The starting design is an 82-residue helical minibinder with no reliably defined position on its target, the U-box domain of Arabidopsis thaliana U-box domain-containing protein 18. All structures and binding effects here are computed, not measured, and may be mistaken.

Target sequence: LKVEDLLCPISLEIMTDPVVIETGHTYDRSSITKWFGSGNITCPITGKILTSTELVDNVSVRQVIRKHCKTNGIV

Starting binder sequence: SRAYRRWLERSRRLRERLLANFQRMLPKHLRALAASGGASEGKKAEIRRKIRIDREFITEFKALIPRLKRLEVEALRAEAAQ

Predicted structure:
Amino acid sequence: LKVEDLLCPISLEIMTDPVVIETGHTYDRSSITKWFGSGNITCPITGKILTSTELVDNVSVRQVIRKHCKTNGIV
Amino acid sequence: SRAYRRWLERSRRLRERLLANFQRMLPKHLRALAASGGASEGKKAEIRRKIRIDREFITEFKALIPRLKRLEVEALRAEAAQ
Repeated sequence: LKVEDLLCPISLEIMTDPVVIETGHTYDRSSITKWFGSGNITCPITGKILTSTELVDNVSVRQVIRKHCKTNGIV
Repeated sequence: SRAYRRWLERSRRLRERLLANFQRMLPKHLRALAASGGASEGKKAEIRRKIRIDREFITEFKALIPRLKRLEVEALRAEAAQ
């Protein structure tokens, strides 16, 4: 587990609501929603055009973040 | 470490790509607003929201990229001191 894996690729902040997009990449919900809200329908990391902007909760990453925050005293 | 420095480099390059994306999108949205004279208030509001989002990302990334460059230099110096 590296701290880098817990950071949203858009904001570089620890994710509070990790979601997965069509390409399998995980972002913070607020960041990817803003990305789509500007009219982008692409994966920020790969640049691939998406067929859907559906967001799916990443429960595994959320649990890893919660454990990391408890261990390190981060809320 | 060498891995951390490479992660910083990838993060910076990503931000540079994302910044360029919004710098390209902003004038398109500004032209759309200027051409929207006959559009509903709802459509105009949507375009204005896109412009606001573009500007927010541009501001954020312009601030973050120099910080990442500085951290890359610091990480390289720490690596060389090994």

Each variant is compared with the parent sequence, meaning the best design so far. The first substitution, W7→K, replaces an aromatic residue in binder helix 1, with no assignable contacts, by a flexible positive one. Modelled with the target, the variant seems a weaker binder. It has no dependable pose to explain why, and W7 stays.

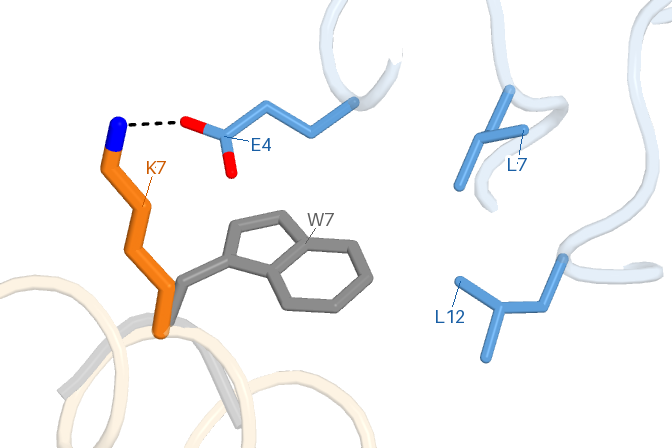
W7→K with target E4, L7 and L12, showing the old side chain in gray, the new in orange and target residues in blue. Dashes in these pictures mark polar contacts in a single prediction; a bond that most other predictions lack is treated as absent in the text.

H29→T shortens a helix 1 side chain, while I53→H puts a polar ring in helix 2. Neither original residue has known partners. The variant probably has reduced predicted binding. Its placement remains uncertain, and both substitutions are dropped.

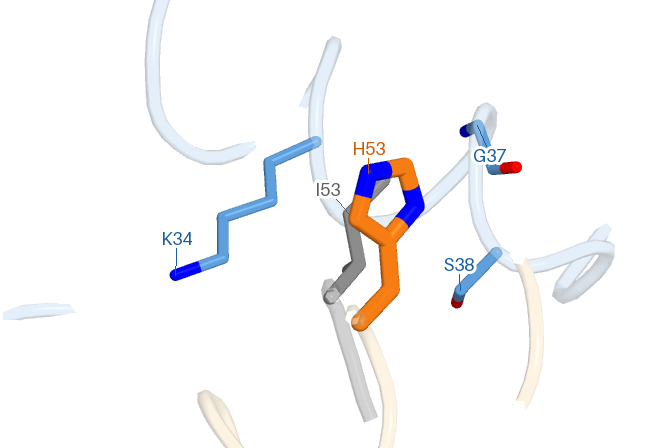
I53→H with target K34, G37 and S38.

R15→M removes a positive charge from helix 1, where contacts are undefined. The predicted binding outlook is likely negative. No settled interface emerges to suggest a cause, and R15 stays.

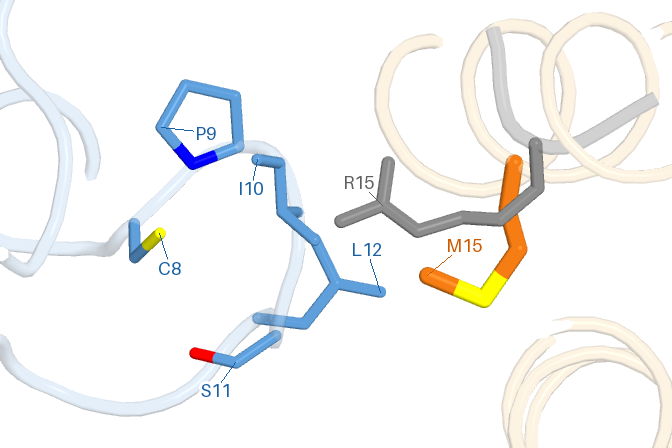
R15→M with target C8, P9, I10, S11 and L12.

D54→G and F57→V remove an acid and an aromatic ring from helix 2, neither with established contacts. Predicted binding is probably weaker than the parent sequence's, and the pose is still unresolved. Glycine and valine both suit helices poorly, which may contribute. Neither is kept.

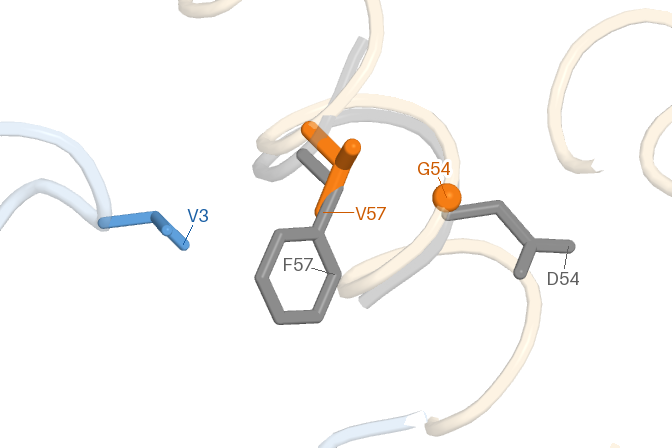
F57→V and D54→G with target V3, the old binder laid onto the new pose.

L64→F exchanges a helix 2 leucine, its partners unknown, for a larger aromatic residue. In the model, this variant appears to bind more weakly. It offers no trustworthy contacts to interpret, and L64 stays.

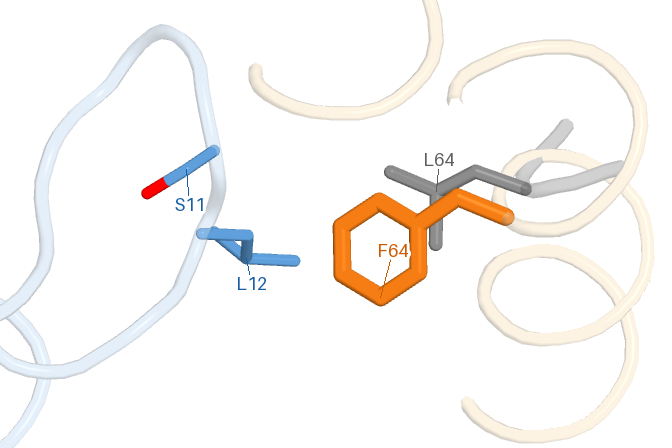
L64→F with target S11 and L12.

F22→I exchanges a helix 1 ring, also without defined partners, for a smaller branched side chain. The variant shows greatly improved predicted binding. The binder now takes a definite position, with I22 against target W35. Isoleucine may fit beside this tryptophan where phenylalanine is too bulky. This becomes the parent sequence.

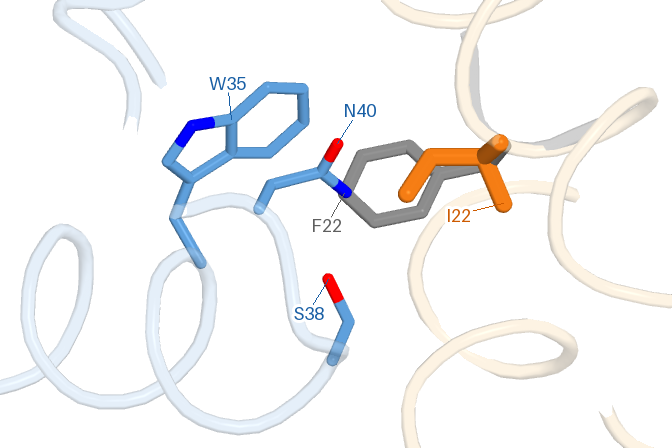
F22→I with target W35, S38 and N40.

I22→M makes the side chain resting on target W35 longer and unbranched. The computed binding outlook is positive. M22 still meets W35, while binder D54 gains a hydrogen bond to target S38 and binder L14 loses contact with target P9. The flexible methionine may let the helices settle differently. M22 is carried forward.

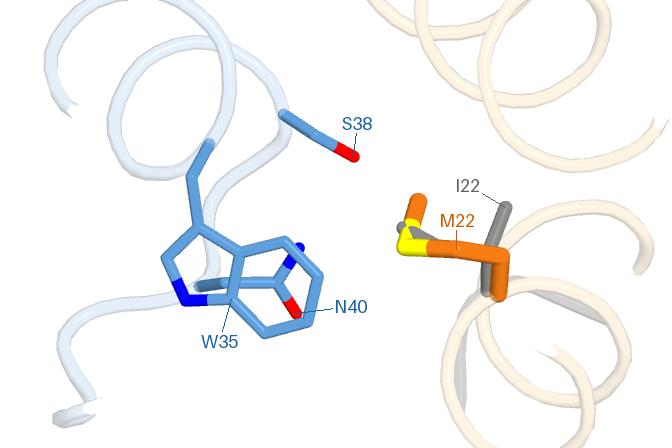
I22→M with target W35, S38 and N40.

R15→K alters a helix 1 arginine that hydrogen-bonds to the backbone of target P9 and I10 and lies against target L12. The variant is expected to bind far more weakly than the parent sequence. The defined pose disappears although the charge is conserved, suggesting that this loop needs a hydrogen-bond geometry lysine cannot supply. R15 stays.

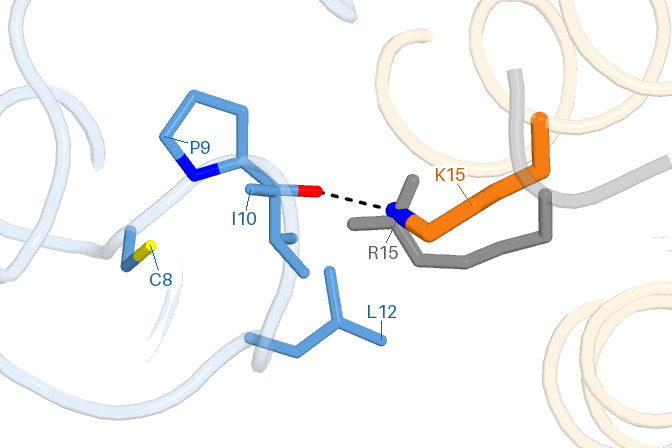
R15→K with target C8, P9, I10 and L12.

E56→Q neutralizes a helix 2 glutamate that lies along target K34 and forms a salt bridge with it. The modelled variant is a much weaker binder and can no longer be placed reliably. Glutamine is nearly the same size, so the lost charge pairing is the likely cause. E56 is retained.

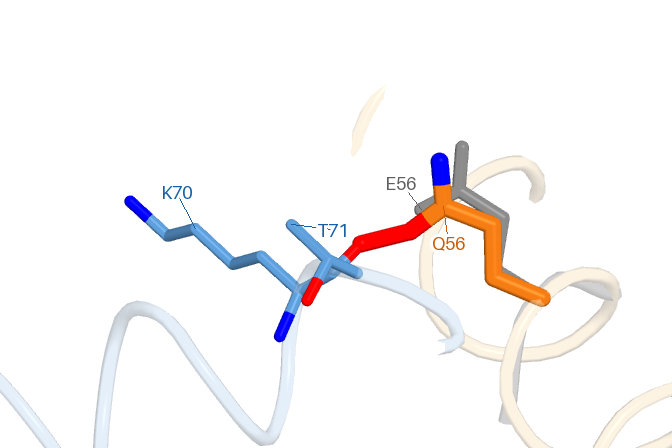
E56→Q with target K70 and T71, the old binder laid onto the new pose.

K50→N shortens and neutralizes a helix 2 residue touching target S38. The variant shows sharply reduced predicted binding, and its position becomes uncertain. Lysine's reach or charge may matter here, though that contact hardly explains so large an effect. K50 stays.

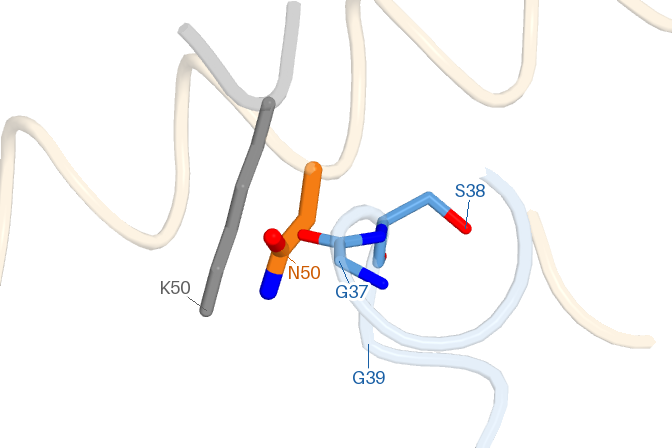
K50→N with target G37, S38 and G39.

Y4→R replaces a ring near the start of helix 1 that rests on target E4. The predicted binding outlook is neutral. R4 only grazes E4 and forms no salt bridge despite their opposite charges. The tyrosine contact seems to contribute little, and the parent sequence stands.

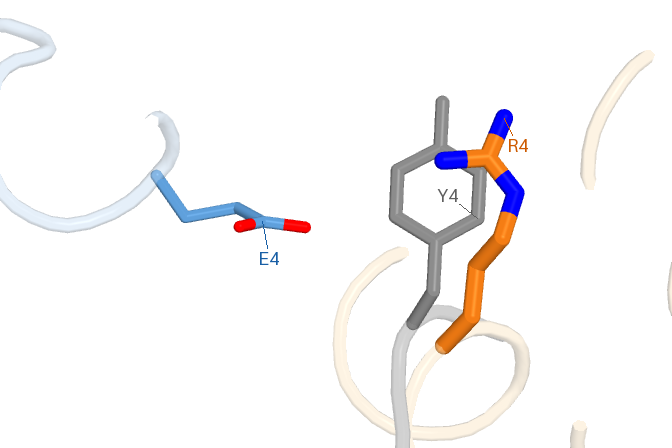
Y4→R with target E4.

F57→Q and E60→Q alter helix 2, where F57 lies against target K34 and W35, and E60 just brushes target I10 and S11. Binding is expected to be far weaker than the parent sequence's, and no clear pose survives. Lost aromatic packing is a plausible reason, but the two effects cannot be separated. Both substitutions are discarded.

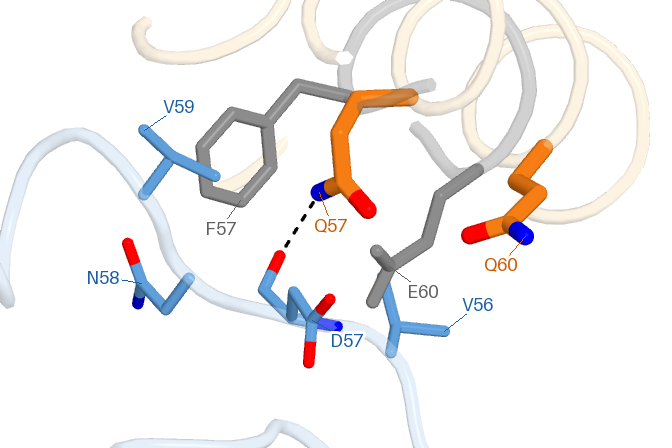
F57→Q and E60→Q with target V56, D57, N58 and V59, the old binder laid onto the new pose.

N21→L replaces a helix 1 amide that contacts target W35 and hydrogen-bonds to target N40. In the modelled complex, the variant seems no different as a binder. L21 keeps the W35 contact without the hydrogen bond. Binder M25 also leaves target G39, and binder H29 loses its bond to the target S38 backbone. Hydrophobic packing by leucine may offset these losses. N21 stays.

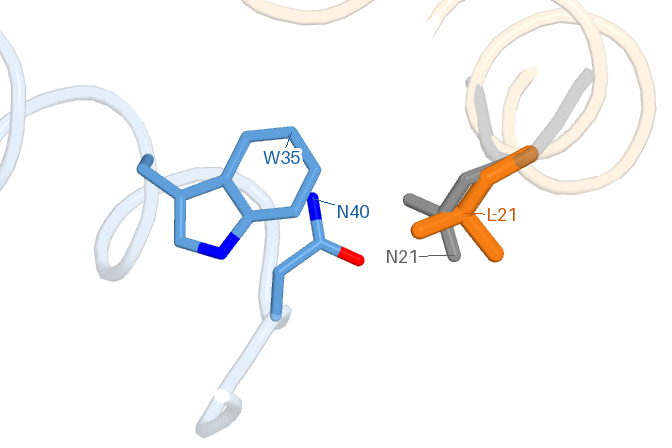
N21→L with target W35 and N40.

L14→D puts an acid where helix 1 meets target I45, and K50→S shortens the helix 2 residue touching target S38. The variant shows greatly reduced computed binding and loses its defined placement. A charge against a hydrophobic surface could be responsible, as could losing the lysine again. Neither substitution is kept.

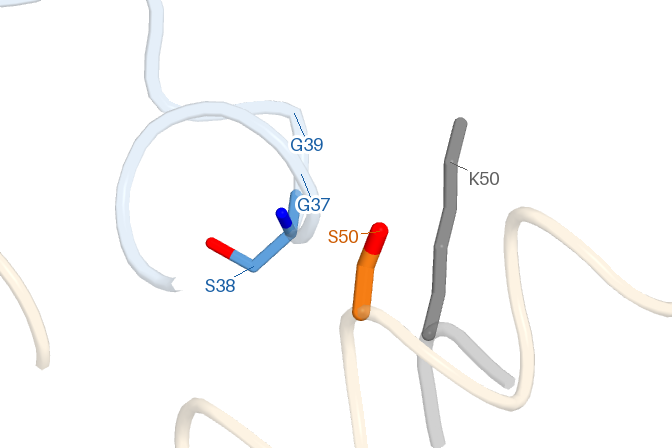
K50→S with target G37, S38 and G39.

Y4→N swaps the ring resting on target E4 for a small amide. The binding outlook is predicted to be about the same. Like arginine, N4 scarcely reaches E4, which again suggests a tolerant position. Y4 stays.

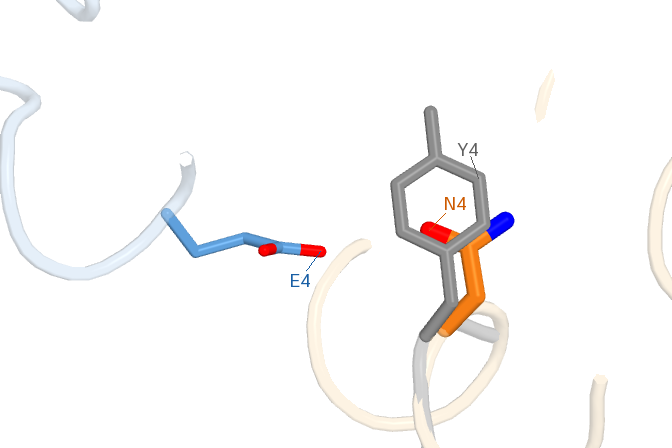
Y4→N with target E4.

R15→H and M22→I change two helix 1 residues. R15 bonds to the target P9 and I10 backbone and touches target L12, while M22 rests on target W35. The variant is expected to bind more strongly than the parent sequence. H15 and I22 preserve those contacts, though binder D54 loses its bond to target S38. Histidine may serve the loop with a less flexible side chain, but no variant tests it alone, and the contacts do not explain the gain. Both substitutions are kept.

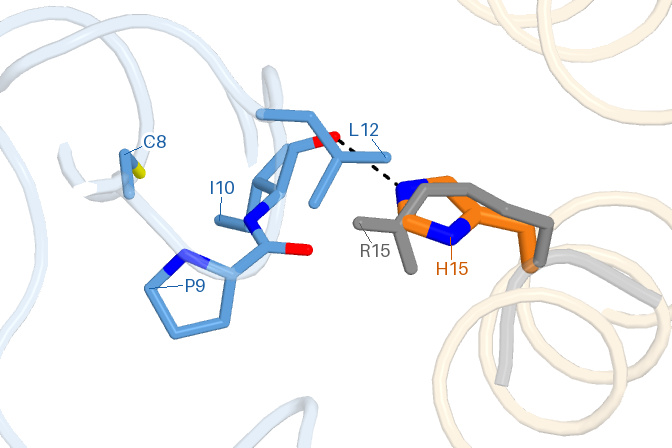
R15→H with target C8, P9, I10 and L12.

This last variant is the best overall. It differs from the start only by R15→H and F22→I, yet has a confidently modelled interface and far better predicted binding.

Final binder sequence: SRAYRRWLERSRRLHERLLANIQRMLPKHLRALAASGGASEGKKAEIRRKIRIDREFITEFKALIPRLKRLEVEALRAEAAQ

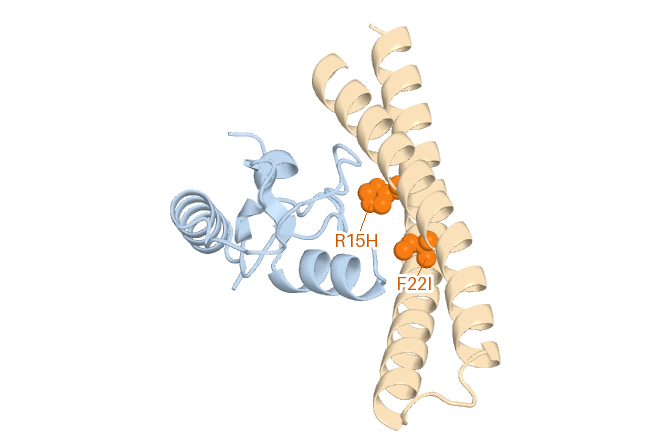
The final complex, with the target pale blue, the binder pale orange and the changed side chains, H15 and I22, as orange spheres.

The predictions favor a binder that surrounds target W35 with mostly hydrophobic side chains, here L18, N21, I22 and F57. Binder position 22 does better with isoleucine or methionine than with phenylalanine, while position 21 accepts asparagine or leucine. Binder L14 extends this surface onto target P9 and I45, and binder W7, F61 and L68 cover the patch around target I10 and L12, although their individual contributions are not established.

Among polar contacts, the models favor histidine or arginine at binder position 15 to bond with the target P9 and I10 backbone, glutamate at 56 to pair with target K34, and lysine at 50 beside target S38. Binder position 4 is permissive. The predictions argue against lysine at 15, glutamine at 56 and short neutral residues at 50, and, less certainly because those substitutions come in pairs, against polar replacements for binder L14 and F57.